# Mutating a minibinder against a bacterial type I restriction enzyme R protein

The target, a bacterial protein containing a type I restriction enzyme R protein N-terminal domain: MPGQALQWFKTEEQEGKTRVFDPLRRRFVALTPEEEVRQKMLYLLVEHLKVPAGLLAVEYSVKVNGLDKRADAVVFGSDGSPLMIVECKAPSVKLTEDVLEQAVRYHSALRPKYLLLSNGAVMHCFKAEGQVLRPLDHLPDYAEMIG

The starting 79-residue minibinder: MKKLKKLPKRFQKFFEEVIEEVEEHFYDFMDESDIEELYEMLYEFYKKFKKKPKLTIEEKDVIQLKIFIHFSEKRRKRQ

The site combines a helix, carrying target Glu97, Leu100, Val104 and Ser108, with strands and loops running from target Val122 to Asp137. The binder meets it mainly through helix 4, helped by helices 2 and 3.

Every structure and outcome here is a computed prediction, not a laboratory measurement. Each round mutates the incumbent, the best binder so far, and is judged against it.

## Asp61Leu and Lys66Tyr

Is the Asp61Leu, Lys66Tyr variant a stronger binder?

Result: Yes, it is predicted to be stronger, and it becomes the incumbent. On helix 4, Leu61 keeps aspartate's contacts with target Val104 and Leu133, probably suiting these oily neighbours better than a charge does. Tyr66 retains lysine's contact with target Leu100 and adds Glu97.

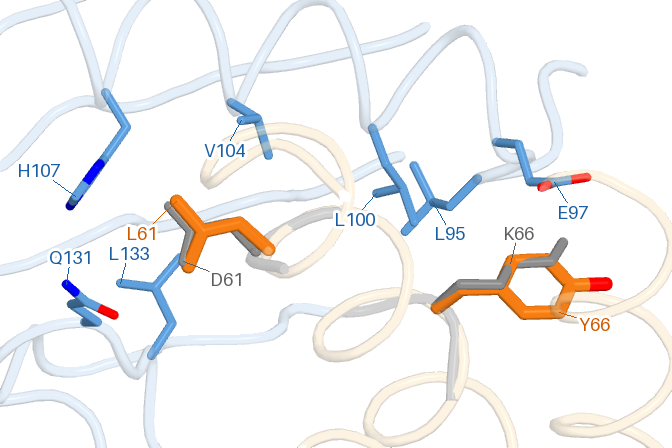
Asp61Leu and Lys66Tyr (old side chains gray, new orange) with target Glu97, Leu100, Val104 and Leu133 (blue). Throughout, dashed lines are the polar contacts of just the one model drawn; only those that persist from model to model count as bonds in the text.

## Val62Glu and Phe68Met

If the binder carried Val62Glu and Phe68Met, would binding strengthen?

Result: No, predicted binding would weaken sharply, with no reliable placement on the target. Binder Val62 rests against target Leu100, Glu101 and Val104, where glutamate plausibly brings repulsion and a buried charge. Losing binder Phe68's contacts with target Phe126 and Pro135 may contribute.

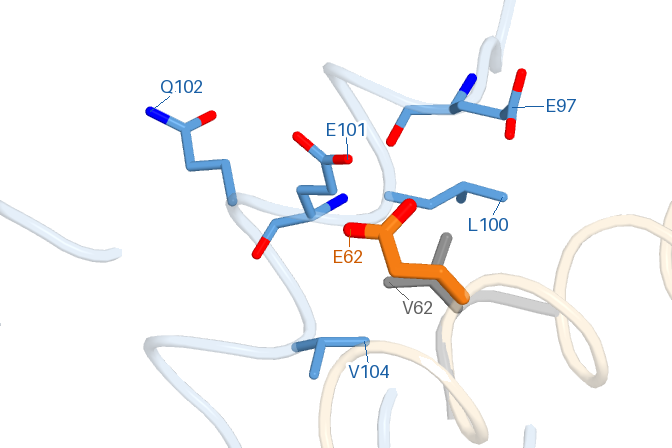
Val62Glu, overlaid on the earlier pose, with target Leu100, Glu101 and Val104.

## Glu21Tyr and Phe68Glu

Is the Glu21Tyr, Phe68Glu variant a weaker or stronger partner?

Result: Much weaker, the prediction suggests. Helix 2's residue 21 trades a salt bridge with target Arg134 for contact with Pro135. Binder Glu68 keeps target Pro135 but loses Phe126, and its charge may fit poorly there. Binder His25 and Arg75 also lose their bonds to target Asp137.

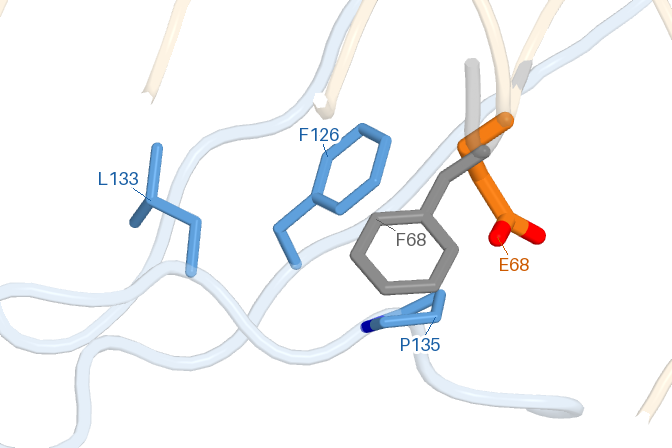
Phe68Glu with target Phe126, Leu133 and Pro135.

## Ile57Gln and Glu58Asp

Is Ile57Gln with Glu58Asp neutral for binding?

Result: No, the pair is predicted to be beneficial and is carried forward. Where binder Ile57 only grazes target Gln131, glutamine's amide hydrogen-bonds to its backbone, a plausible gain. The shorter binder Asp58 preserves the contact with target Val104 and the hydrogen bond to Ser108.

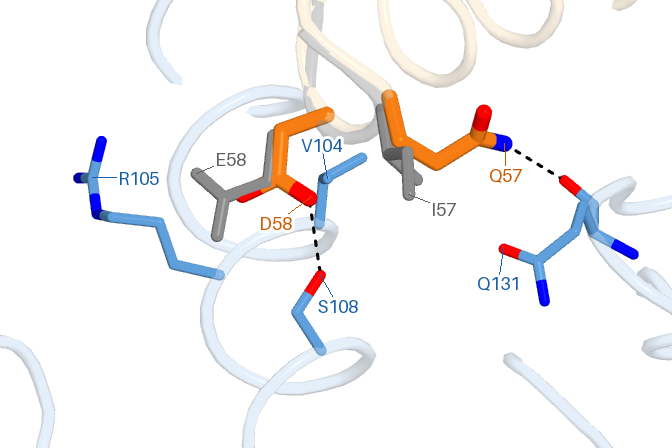
Ile57Gln and Glu58Asp with target Val104, Ser108 and Gln131.

## Gln57His, Asp58Phe, Ser72Leu and Arg76Ile

Does the Gln57His, Asp58Phe, Ser72Leu, Arg76Ile variant bind better or worse than the incumbent?

Result: Far worse; predicted binding drops and the docking is uncertain. The mutations replace the hydrogen-bond partners of target Gln131 and Ser108, along with residues beside target His124 and Val122. Blame cannot be divided among them.

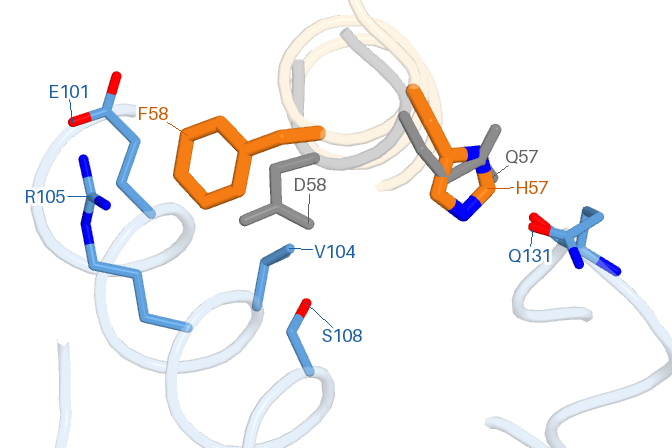
Gln57His and Asp58Phe with target Val104, Ser108 and Gln131.

## Lys48Leu and Tyr66Phe

Is binding better after Lys48Leu and Tyr66Phe, or not?

Result: It is modelled as far worse, with no dependable pose. Leucine cannot form the salt bridge from helix 3's Lys48 to target Glu97, and phenylalanine removes binder Tyr66's hydroxyl. That acid probably needs polar company.

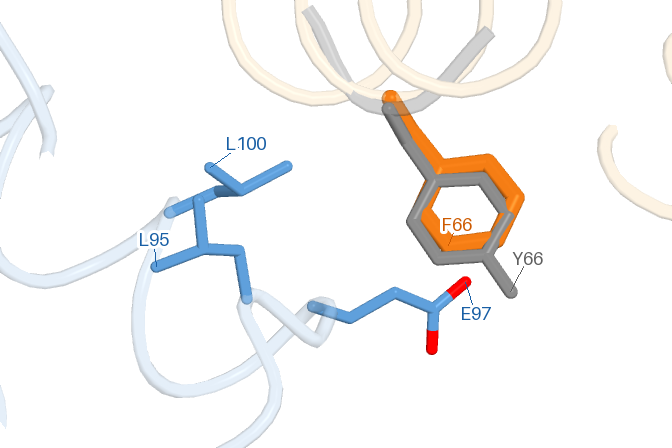
Tyr66Phe with target Leu95, Glu97 and Leu100.

## Leu65Phe and Tyr66Ile

Is the Leu65Phe, Tyr66Ile variant a stronger binder?

Result: No, it is predicted to be much weaker, and no convincing complex emerges. Binder Leu65 nestles against target Phe126 and Leu133, where a rigid ring may be too bulky. Isoleucine may also cover target Glu97 and Leu100 less well than tyrosine.

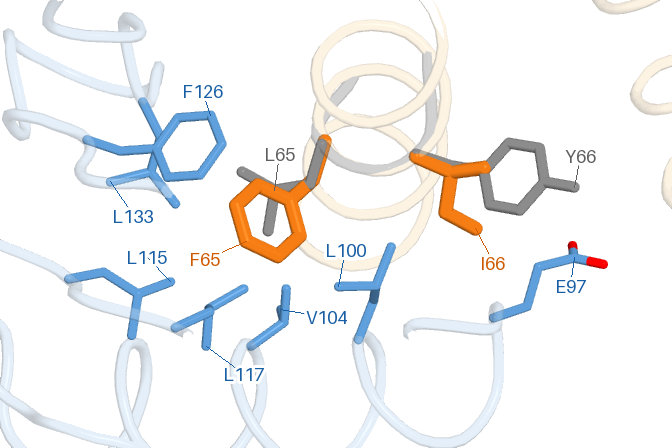
Leu65Phe and Tyr66Ile, overlaid on the earlier pose, with target Glu97, Leu100, Phe126 and Leu133.

## Tyr27Gly and Ser72Thr

Would Tyr27Gly and Ser72Thr strengthen binding?

Result: No, predicted binding would stay about the same, so the incumbent stands. Binder residue 27 has no lasting target contact either way. Binder Thr72 leans on target His124, which serine only brushes, while binder Ile69 loses target Leu95.

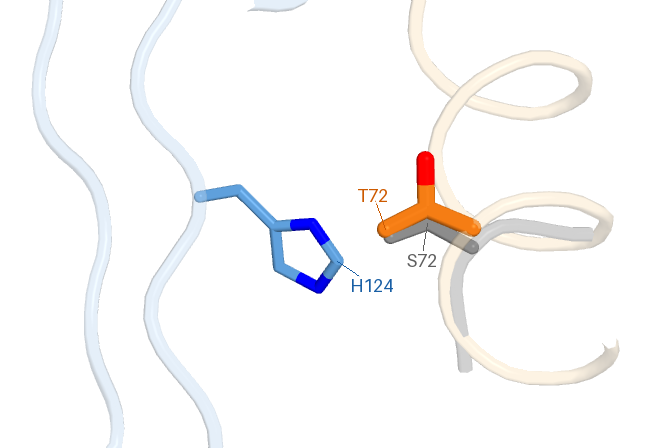
Ser72Thr with target His124.

## His25Tyr and Gln57Asn

Is the His25Tyr, Gln57Asn variant a weaker or stronger partner?

Result: Apparently neither, by prediction, and it is not kept. Binder Tyr25 retains target Pro135 and adds a hydrogen bond to Asp137, but the shorter binder Asn57 loses the bond to target Gln131. The effects may cancel.

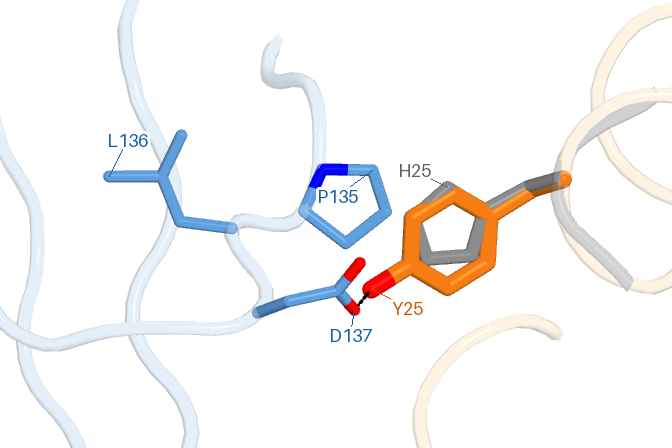
His25Tyr with target Pro135 and Asp137.

## His25Trp, Phe45Arg, Val62Met and Tyr66Trp

Is combining His25Trp, Phe45Arg, Val62Met and Tyr66Trp neutral for binding?

Result: Yes, about neutral in the model, leaving the incumbent in place. Binder Trp25 spreads beyond target Pro135 to Val132 and Arg134, and binder Arg45 turns a contact with target Glu97 into a salt bridge. Binder Met62 swaps target Val104 for Glu97, while binder Trp66 keeps tyrosine's partners. The contacts do not explain why nothing is gained.

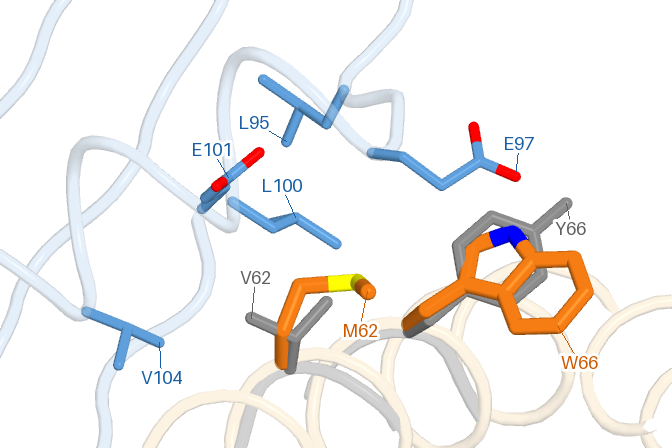
Val62Met and Tyr66Trp with target Glu97, Leu100, Glu101 and Val104.

## Ile69Ser and Ser72Arg

Does the Ile69Ser, Ser72Arg variant bind better or worse than the incumbent?

Result: Far worse; predicted binding falls, without a trustworthy pose. Binder Ile69 fills the space among target Leu95, Leu100, His124 and Phe126, which small, polar serine probably leaves hollow. Arginine may also crowd target His124.

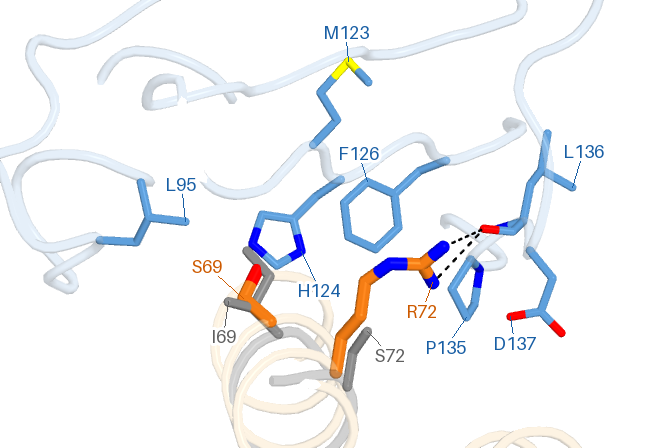
Ile69Ser and Ser72Arg with target Leu95, His124 and Phe126.

## Glu21Ala, Gln64Leu, Phe68Gln and Ser72Thr

Is binding better after Glu21Ala, Gln64Leu, Phe68Gln and Ser72Thr, or not?

Result: Better, the model says, and all four join the incumbent. Binder Leu64 turns a glancing contact into nonpolar packing against target Val132. Binder Gln68 gives up target Phe126 but keeps Pro135 and hydrogen-bonds to Leu133's backbone, suggesting that an uncharged amide suits this strand. Binder Thr72 again meets target His124, and binder Ala21 sheds an already faint contact with target Arg134. Binder Arg76 shifts from target Val122 to a hydrogen bond with Met123's backbone. No single mutation can take the credit.

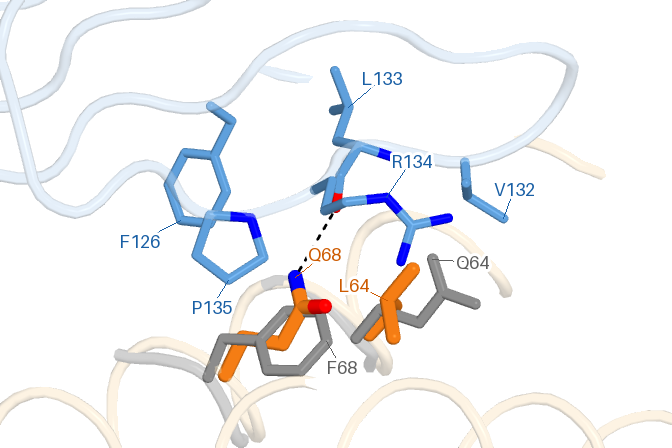
Gln64Leu and Phe68Gln with target Phe126, Val132, Leu133 and Pro135.

## Phe45Pro and Leu64Met

Is the Phe45Pro, Leu64Met variant a stronger binder?

Result: No, it is computed to be far weaker, its placement unresolved. Proline probably disrupts helix 3, which presents binder Phe45 and Lys48 to target Glu97. Methionine's effect beside target Val132 cannot be separated out.

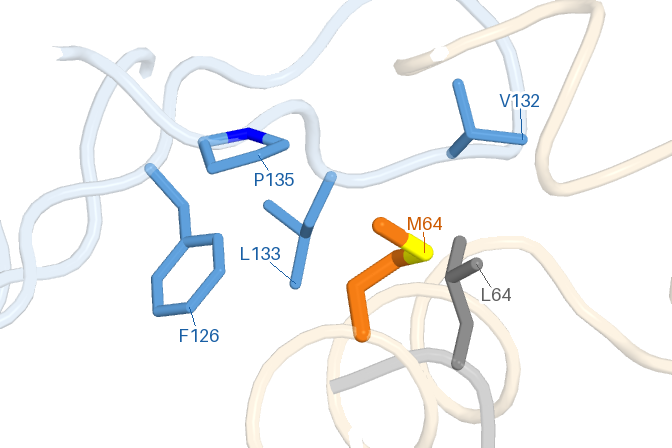
Leu64Met, overlaid on the earlier pose, with target Val132 and Leu133.

## Glu24Lys and Lys48Trp

If the binder carried Glu24Lys and Lys48Trp, would binding strengthen?

Result: No, it is expected to weaken greatly. Salt bridges vanish from binder Glu24 to target Arg134 and from binder Lys48 to target Glu97, and neither replacement finds a stable contact. Both variants lacking Lys48 fare badly, though each has another mutation.

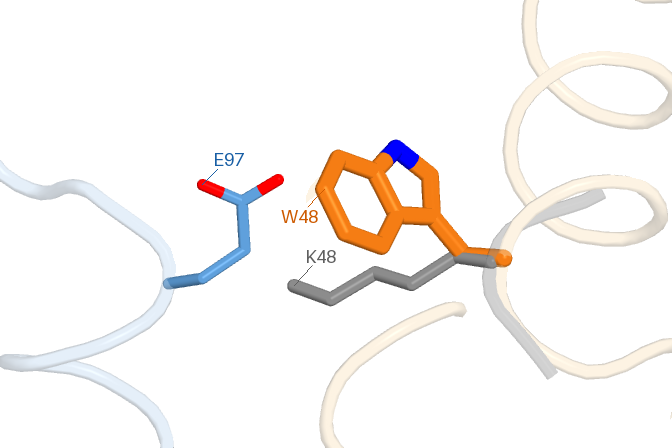
Lys48Trp with target Glu97.

## Lys2Glu and Arg75Glu

Is the Lys2Glu, Arg75Glu variant a weaker or stronger partner?

Result: Neither, the prediction suggests, so the incumbent stays. Binder residue 2, on helix 1, stays clear of the target. Binder Glu75 replaces a salt bridge to target Asp137 with like charges close together, implying that this pairing matters little.

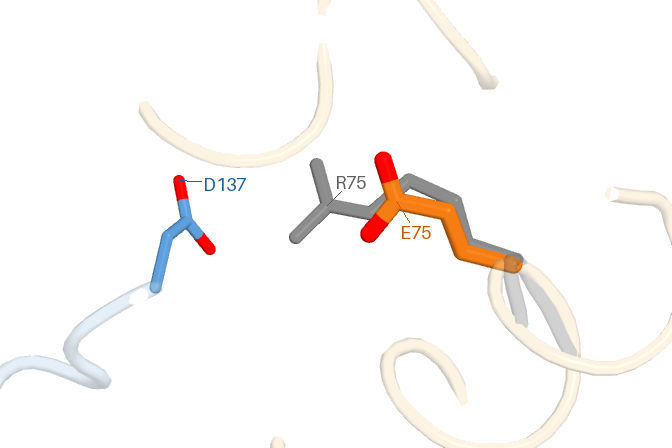
Arg75Glu with target Asp137.

## Asp58Lys and Glu73Asn

Is Asp58Lys with Glu73Asn neutral for binding?

Result: No, it is predicted to be detrimental. Binder Lys58 still touches target Val104 but loses the hydrogen bond to Ser108, which probably prefers an acceptor. Binder Asn73 keeps the hydrogen bond to target His124 without glutamate's packing.

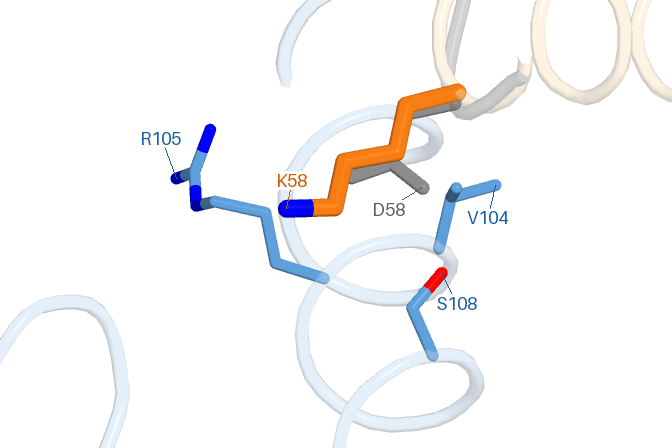
Asp58Lys with target Val104, Arg105 and Ser108.

## Phe45Asp and Tyr66His

Does the Phe45Asp, Tyr66His variant bind better or worse than the incumbent?

Result: Neither; predicted binding is about the same, and the pair is dropped. Both positions lose target Glu97, while binder His66 holds on to target Leu100. Packing against that acid appears dispensable.

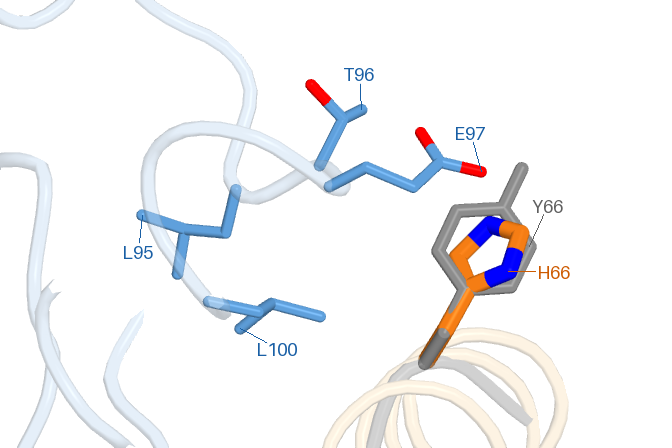
Tyr66His with target Glu97 and Leu100.

## Glu17Arg and Lys60Phe

Is binding better after Glu17Arg and Lys60Phe, or not?

Result: Better, yes, by prediction, making this the incumbent. Neither original residue holds a target contact. Now binder Phe60 lies against target Val132, plausibly extending the nonpolar interface, while binder Arg17 skims target Gln131. Binder Phe26 also gains target Pro135.

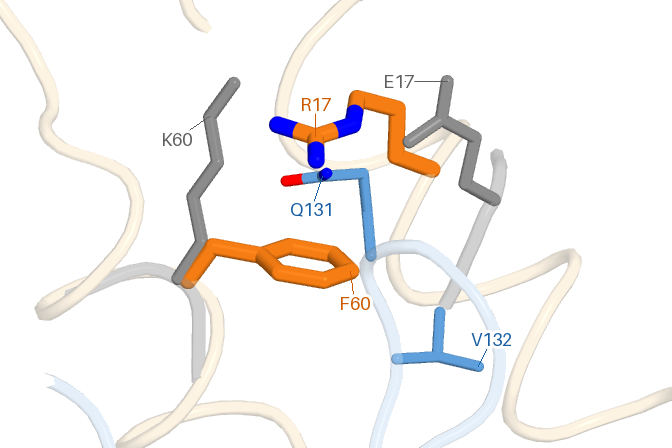
Glu17Arg and Lys60Phe with target Gln131 and Val132.

## Gln57Ile and Phe60Lys

Is the Gln57Ile, Phe60Lys variant a stronger binder?

Result: No, it is predicted to be weaker. These reversions remove the hydrogen bonds to target Gln131 and the ring against target Val132, and binder Phe26 leaves target Pro135. A regained bond from binder His25 to target Asp137 apparently cannot compensate.

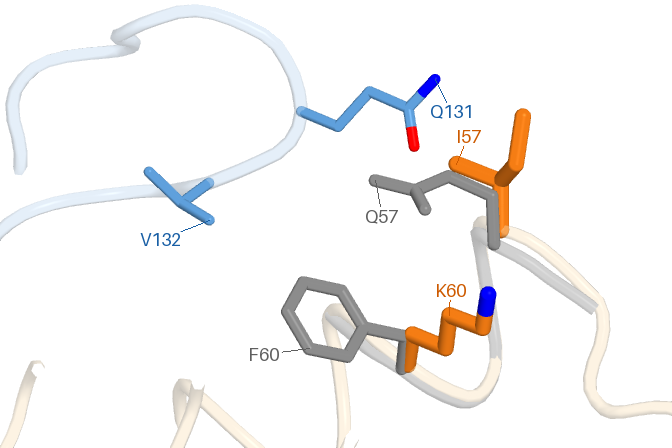
Gln57Ile and Phe60Lys with target Gln131 and Val132.

## What this target wants

The best design comes from round 18 and retains the mutations of rounds 1, 4 and 12. It is predicted to bind far better than the start, with a confidently modelled interface.

Its sequence: MKKLKKLPKRFQKFFERVIEAVEEHFYDFMDESDIEELYEMLYEFYKKFKKKPKLTQDEFLVILLYIQIHFTEKRRKRQ

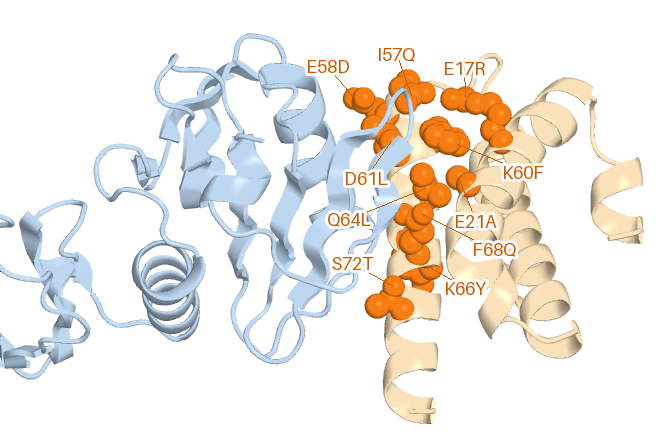
The final complex, with the target pale blue, the binder pale orange and mutated side chains as orange spheres.

Because mutations come in groups, individual preferences are inferences. The predictions favor a nonpolar face on binder helix 4: Leu61, Val62, Leu65 and Ile69 cover target Leu100, Val104, Phe126 and Leu133, while binder Phe60 and Leu64 cover target Val132. Binder position 66 accepts rings bearing a polar group beside target Leu100.

Around that core, they favor polar partners: binder Lys48 for target Glu97, Gln57 for target Gln131, an acid at 58 for target Ser108, Gln68 for target Leu133's backbone and Glu73 for target His124.

They discourage acids at binder positions 62 and 68, a ring at 65, a small polar residue at 69, proline within helix 3 and the loss of Lys48.